# Binding the helices and strand of a RelE/ParE toxin

The binder covers a surface formed by two helices and a strand near the N-terminus of its target, a bacterial RelE/ParE family toxin from a type II toxin-antitoxin system.

Target sequence: MSLPVRTTRESDEQIRQIDDWWRTNRPTAPDLFLHELTTAFEIIGDAPYIGRAYRRSPIPATRRFLLAACRYHVYYVPQTSDVIVLAVWHARRGAGPPLRVS

Starting minibinder, 87 residues: MARRFAGERELFRFRRGRFEIRVYFRRMRRGGREVILAFFRVYRLDRGDPDLSTTALILRAFPDDPDARRRIERYAERIADIMVASQ

Predicted structure:
Amino acid sequence: MSLPVRTTRESDEQIRQIDDWWRTNRPTAPDLFLHELTTAFEIIGDAPYIGRAYRRSPIPATRRFLLAACRYHVYYVPQTSDVIVLAVWHARRGAGPPLRVS
Amino acid sequence: MARRFAGERELFRFRRGRFEIRVYFRRMRRGGREVILAFFRVYRLDRGDPDLSTTALILRAFPDDPDARRRIERYAERIADIMVASQ
């Protein structure tokens, strides 16, 4: 059974901002980002450990999945009954996403 | 205040326990087929702070066929079940 893939407030805001950017700045492919993201969430929900381990995270069990065409990574943590998306961050943005343990 | 993606429209909403599930949709093409991209937003109703009332966004695509609404409703009910059980 596929696990639901859910965001945090921070990753939700990141996703919204990226979608706004794509719709505004790539009018010939305005849905590319959300298309890839939705496909990635389906894949991750079906196989939560498919992403690469991301060992630079202070949060244990963080994994990373590439959105190949739009060049973002989805950073997430598998849980018992769901998957938590911590960040969505451009693959070429220097230091990576600000992941924090509270 | 609910933050929505551009172009999404509300499909339905309902309450379960301390949560409200609001479901929005956008149509898009995927591999030459039309799909409905559903946005499931989960709100926690027992907090006074609007920033603390939003707990999750879940995204899922469904085939755009006559059964789509029913599949989306069933998935929203499953999300609600998971949220209540995790309290």
């Amino acid at each position: 059974m596929s696990l639901p893939v859910r965001t945090t407030r921070e990753s939700d805001e990141q996703i919204r901002q990226i979608d706004d950017w794509w719709r505004t700045n790539r009018p010939t492919a305005p849905d590319l980002f959300l298309h890839e993201l939705t496909t990635a969430f389906e894949i991750i929900g079906d196989a939560p450990y498919i992403g690469r381990a991301y060992r630079r995270s202070p949060i244990p069990a963080t994994r990373r999945f590439l959105l190949a065409a739009c060049r973002y990574h989805v950073y997430y943590v598998p849980q018992t009954s769901d998957v938590i998306v911590l960040a969505v961050w451009h693959a070429r943005r220097g230091a990576g996403p600000p992941l924090r343990v509270s | 205040m609910a933050r929505r993606f551009a172009g999404e429209r509300e499909l339905f909403r309902f309450r379960r326990g301390r949560f409200e599930i609001r479901v929005y949709f956008r149509r898009m093409r995927r591999g030459g087929r039309e799909v409905i991209l559903a946005f499931f937003r989960v709100y926690r109703l027992d907090r006074g702070d609007p920033d603390l009332s939003t707990t999750a966004l879940i995204l899922r695509a469904f085939p755009d066929d006559p059964d789509a609404r029913r599949r989306i409703e069933r998935y929203a009910e499953r999300i609600a079940d998971i949220m209540v059980a995790s309290q």

All structures and binding outcomes here come from computation rather than measurement. Each design makes replacements in the incumbent, the best binder so far. Residues belong to the binder unless assigned to the target.

## The helical face and the paired strand

Problem: Would Arg26Pro be worth keeping for predicted binding?

Solution: No, predicted binding declines sharply. On the binder's second strand, Arg26 forms salt bridges with target Asp19 and Asp31. Proline removes the charge and may distort the strand, which could explain why no reliable pose emerges.

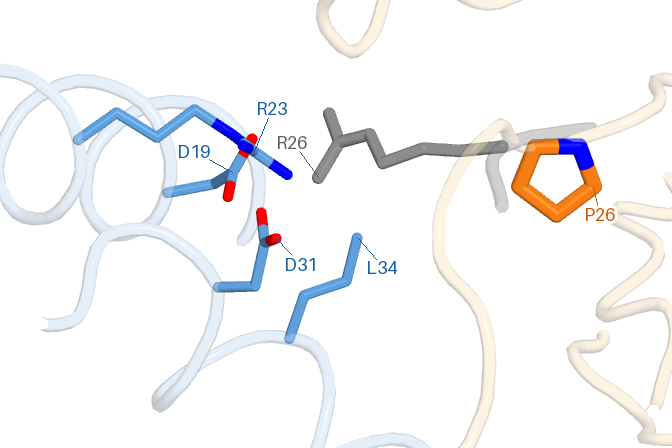
Arg26Pro near target Asp19, Arg23, Asp31 and Leu34, with the old side chain gray, the new orange and target residues blue. In every panel, a dashed line is a polar contact in that particular model; the discussion ignores those that don't recur across predictions.

Problem: Does Arg26His+Asp51Tyr strengthen the modelled hold?

Solution: No, the modelled hold gets far weaker, and the pose is uncertain. Short, mostly neutral histidine probably cannot reproduce arginine's salt bridges. However, loop residue Asp51, which has a backbone hydrogen bond with target Arg9, changes too.

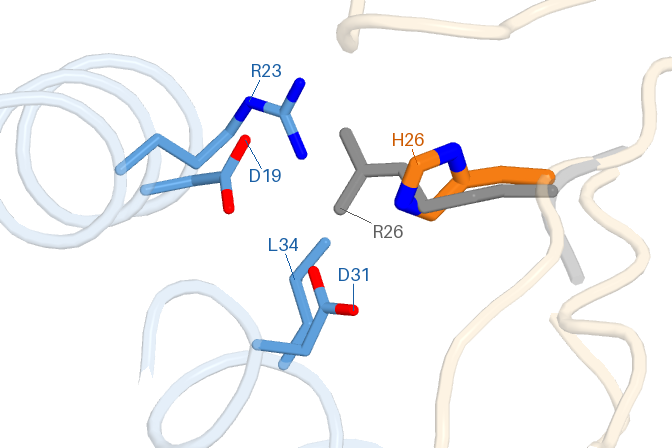
Arg26His laid onto the incumbent's pose, near target Asp19, Arg23, Asp31 and Leu34.

Problem: What does Ala61Pro+Arg78Val do to computed binding?

Solution: It impairs computed binding. On the binder's helix, valine loses Arg78's hydrogen bond to the backbone of target Ser2. Proline may disturb the fourth strand, where Leu59 loses contact with target Leu37.

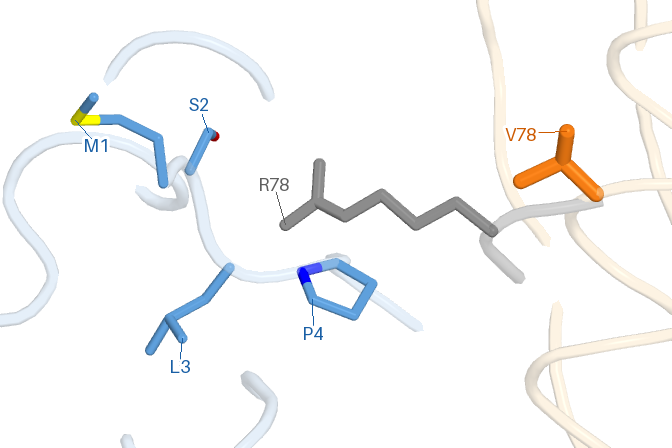
Arg78Val near target Met1, Ser2, Leu3 and Pro4.

Problem: Is Leu57Phe+Ala61Asp expected to make the binder engage more strongly?

Solution: No, weaker engagement is expected. In the incumbent, Leu57 pairs backbone to backbone with target Thr7, while Ala61 grazes target Thr38 and Glu42. A bulky ring might disrupt that pairing, but there is no dependable pose to check.

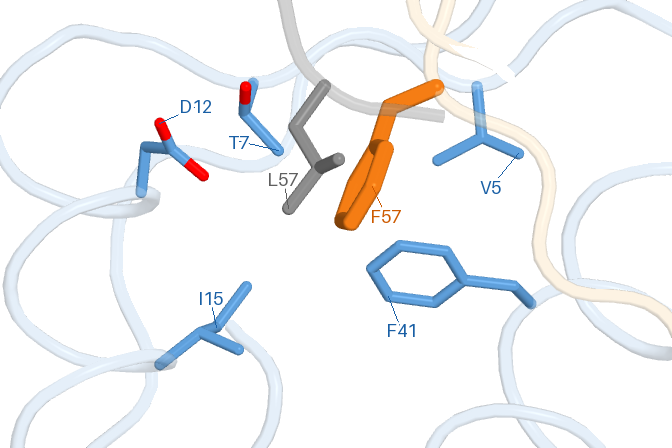
Leu57Phe near target Val5, Thr7, Asp12, Ile15 and Phe41.

Problem: Is Leu57Asp+Arg78Gln likely to make the modelled binder stickier?

Solution: No, it is predicted to be far less sticky and cannot be placed reliably. Aspartate suits strands poorly and may undermine pairing with target Thr7, though replacing Arg78 could contribute.

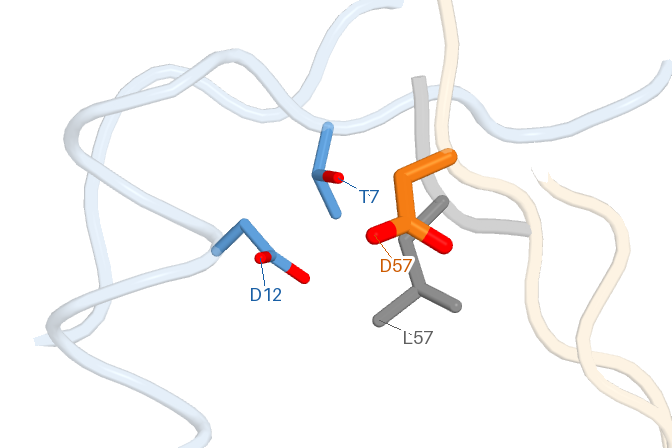
Leu57Asp near target Thr7 and Asp12.

## Along the target's second helix

Problem: True or false: Arg30Met would boost predicted affinity?

Solution: True, predicted affinity rises, and this design displaces the starting binder as incumbent. Methionine keeps the second strand's contact with target His35 but gives up a salt bridge to target Glu42. Nonpolar packing may suit this spot, although no new contact explains the gain.

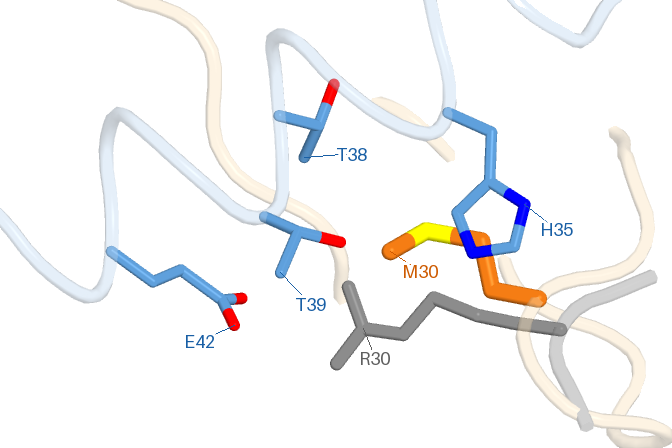
Arg30Met near target His35, Thr38, Thr39 and Glu42.

Problem: Would adopting Ala61Glu pay off in computed binding?

Solution: Not especially; computed binding barely changes, so the incumbent stays. Glutamate reaches target His35 and Thr38, hydrogen bonding to the histidine. Losses elsewhere may offset this: Arg41's salt bridge to target Asp12 and Leu59's contact with target Leu37.

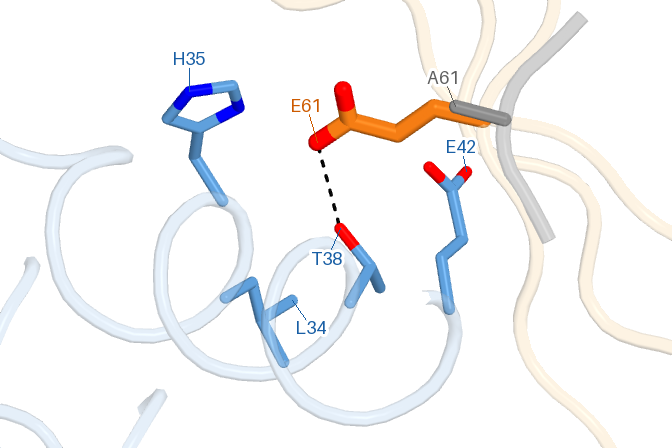
Ala61Glu near target Leu34, His35, Thr38 and Glu42.

Problem: Does Ala6Gly+Leu59Phe tighten the predicted grip?

Solution: No, predicted binding weakens. Phenylalanine retains contact with target Leu37 and Phe41 and adds target Thr38, but glycine gives up Ala6's packing against target Arg23. A looser loop or a crowded ring could be responsible.

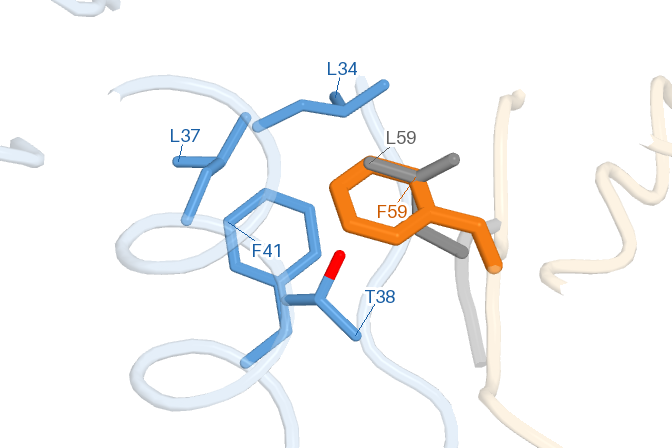
Leu59Phe near target Leu34, Leu37, Thr38 and Phe41.

Problem: How does Leu59Ile+Arg60Tyr affect modelled binding?

Solution: It greatly impairs modelled binding. Isoleucine keeps target Phe41 but loses target Leu37, and tyrosine only brushes target Glu42. Salt bridges from Arg26 to target Asp19 and Arg41 to target Asp12 also disappear, suggesting that the reshaped strand seats the sheet less well.

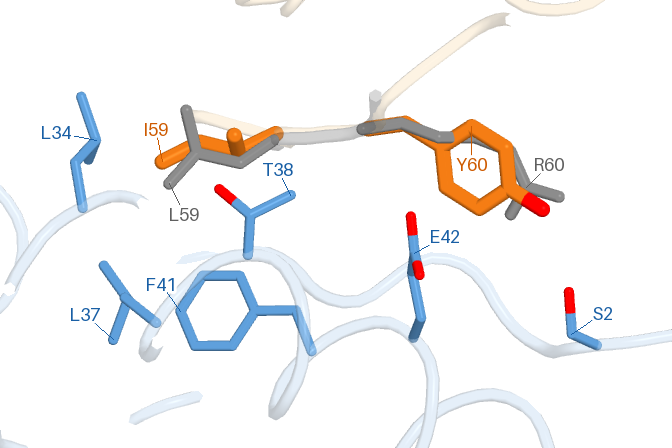
Leu59Ile+Arg60Tyr near target Ser2, Leu34, Leu37, Thr38, Phe41 and Glu42.

## Around the binder's fourth strand

Problem: Will Ser53Glu let the modelled binder engage more strongly?

Solution: No, predicted engagement is weaker. Like serine, glutamate merely skims target Arg9, forming no salt bridge despite the opposite charge. Arg41 also loses its bridge to target Asp12.

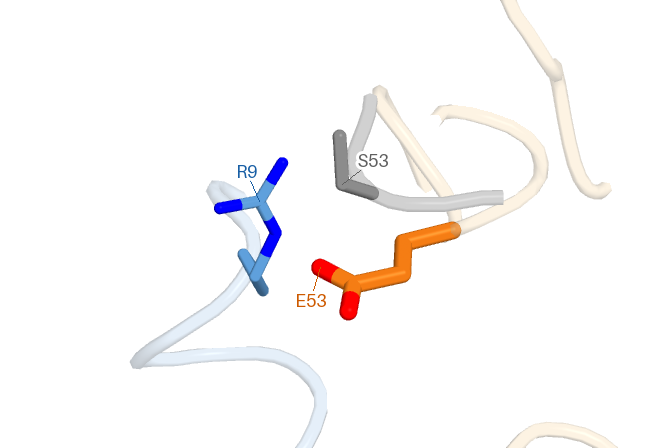
Ser53Glu near target Arg9.

Problem: Is Ser53Arg expected to make the binder stickier?

Solution: No, it is expected to be less sticky. Arginine finds no lasting partner on the target. Since both charges fare worse, small, neutral serine may fit best, but the contacts do not show why.

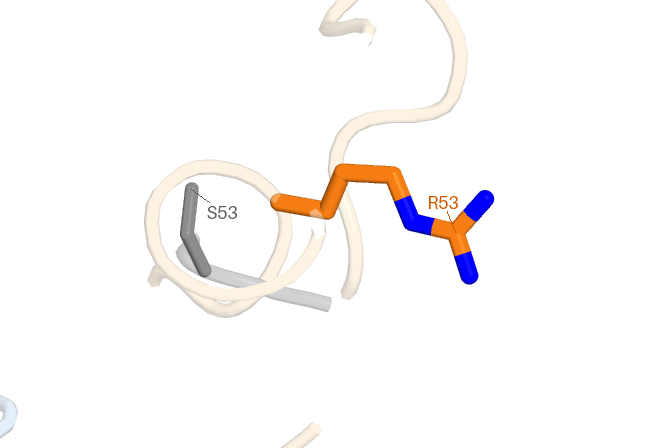
Ser53Arg with the old binder laid onto the new pose and no target residue close enough to draw.

Problem: True or false: Ile58Leu+Tyr75Asp would raise computed affinity?

Solution: False; computed affinity drops steeply. Residue 58 shifts its packing from target Arg6 to target Pro4. On the binder's helix, position 75 loses its faint contact with that proline and Arg78 releases target Ser2, so removing tyrosine's ring may unsettle the helix.

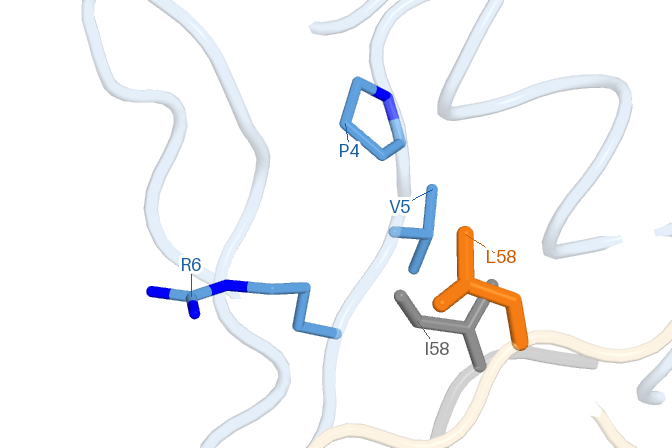
Ile58Leu near target Pro4, Val5 and Arg6.

Problem: Is Thr54Phe+Ala61Leu worth keeping for predicted binding?

Solution: Yes, predicted binding improves, making this the incumbent. Where threonine has no stable contact, Phe54 lies against target Arg9 and Asp12, with a backbone hydrogen bond to the arginine. Leu61 covers target His35 and Thr38 and makes a backbone hydrogen bond with target Glu42. Met30 and Phe39 also gain contact with target Leu32 and Leu34, respectively.

Larger nonpolar groups plausibly secure both ends of the strand, though neither replacement is tested alone. The contacts of Arg41 with target Asp12 and Leu59 with target Leu37 vanish, so neither appears essential.

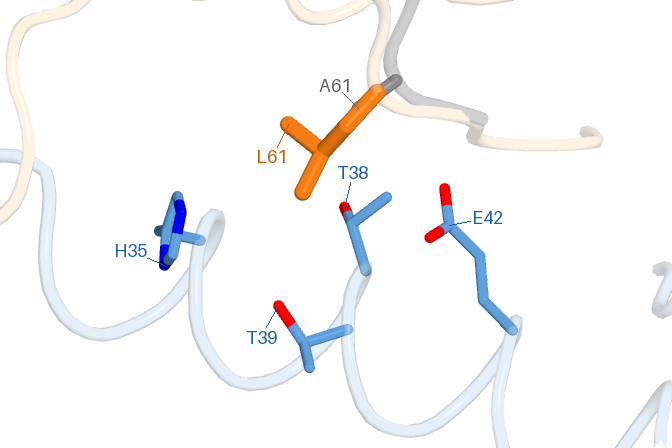
Ala61Leu near target His35, Thr38, Thr39 and Glu42.

Problem: Does Ala56Ser+Met83Glu strengthen the modelled hold?

Solution: Yes, modelled binding strengthens, and both replacements join the incumbent. Serine keeps alanine's packing against target Arg6 and adds a hydrogen bond. From the helix, Glu83 forms a salt bridge to that same arginine, where methionine has no regular partner. Together they appear to satisfy its charged, hydrogen-donating tip.

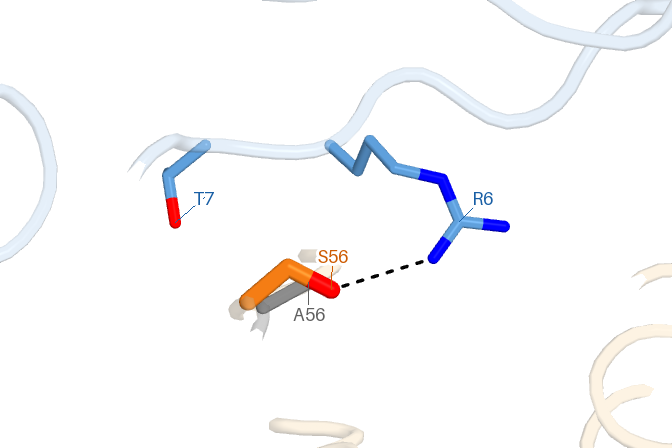
Ala56Ser near target Arg6 and Thr7.

## The target's N-terminus and hydrophobic patch

Problem: What does Arg78Phe do to predicted binding?

Solution: It leaves predicted binding about level, and the incumbent stands. The hydrogen bond to target Ser2 gives way to ring packing against target Pro4, apparently an even trade.

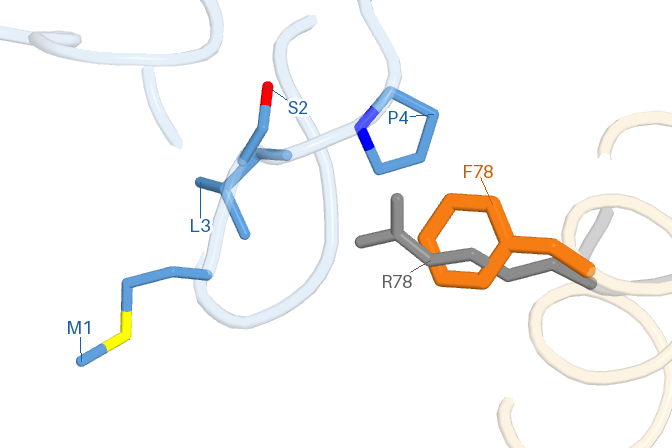
Arg78Phe near target Met1, Ser2, Leu3 and Pro4.

Problem: Will Met30Leu+Phe39Ile give stronger computed engagement?

Solution: No, computed engagement weakens. Leu30 keeps target His35 but misses target Leu32, while Ile39, on the third strand, loses target Leu34. Both side chains remain hydrophobic, so reach seems to matter. Arg26's bridge to target Asp19 also breaks.

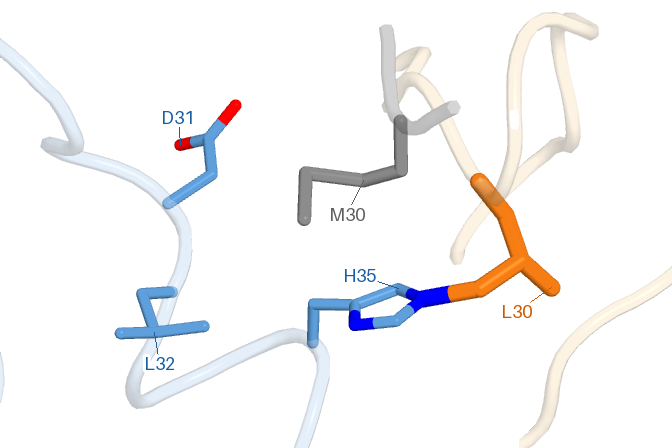
Met30Leu near target Asp31, Leu32 and His35.

Problem: Is Phe5Ile+Ile58Trp likely to make the modelled binder stickier?

Solution: No, it is predicted to be far less sticky. Loop residue Phe5 spans target Ile15, Arg16, Asp19 and Leu34, whereas isoleucine retains only the arginine. The pose shifts, with Trp58 leaving target Arg6 for target Thr7, Ile15 and Phe41. These new contacts probably reflect a displaced binder, as Ala6 and Arg26 both lose their packing against target Arg23.

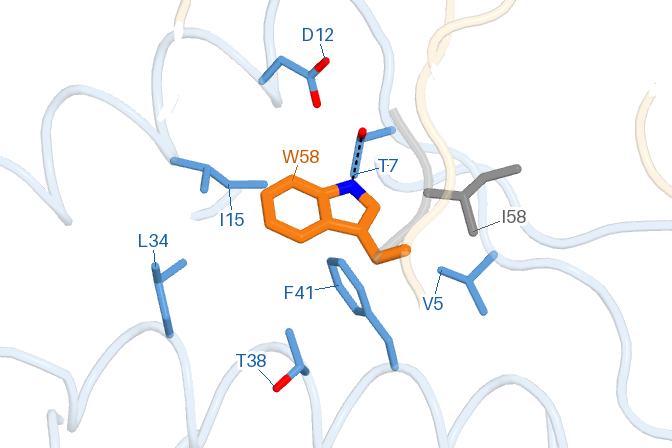
Ile58Trp near target Val5, Thr7, Asp12, Ile15, Leu34, Thr38 and Phe41.

## The whole interface

The best design carries Arg30Met+Thr54Phe+Ala56Ser+Ala61Leu+Met83Glu. Its predicted binding is far better than the starting binder's, and its interface is modelled with confidence.

Final sequence: MARRFAGERELFRFRRGRFEIRVYFRRMRMGGREVILAFFRVYRLDRGDPDLSFTSLILRLFPDDPDARRRIERYAERIADIEVASQ

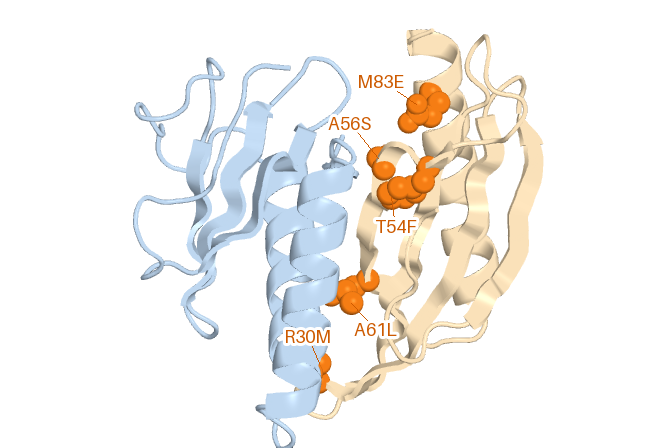
The final complex, with the target pale blue, the binder pale orange and side chains that differ from the start as orange spheres.

Across the target's helices, the predictions favor nonpolar side chains with enough reach: phenylalanine at binder positions 5, 39 and 54, methionine at 30, and leucine at 59 and 61. They also favor well-placed polar partners, with Arg26 bridging target Asp19 and Asp31, and Ser56 and Glu83 meeting target Arg6. Along the target's strand, they favor keeping Leu57 with its backbone pairing, and Ile58 beside it. Position 78 accepts arginine or phenylalanine.

The predictions disfavor proline in the contacting strands, either charge at 53, aspartate at 57 or 75, aromatic bulk at 57 through 59, and shorter side chains at 5, 30 and 39. Most of these preferences come from paired replacements, so each position's share remains an inference.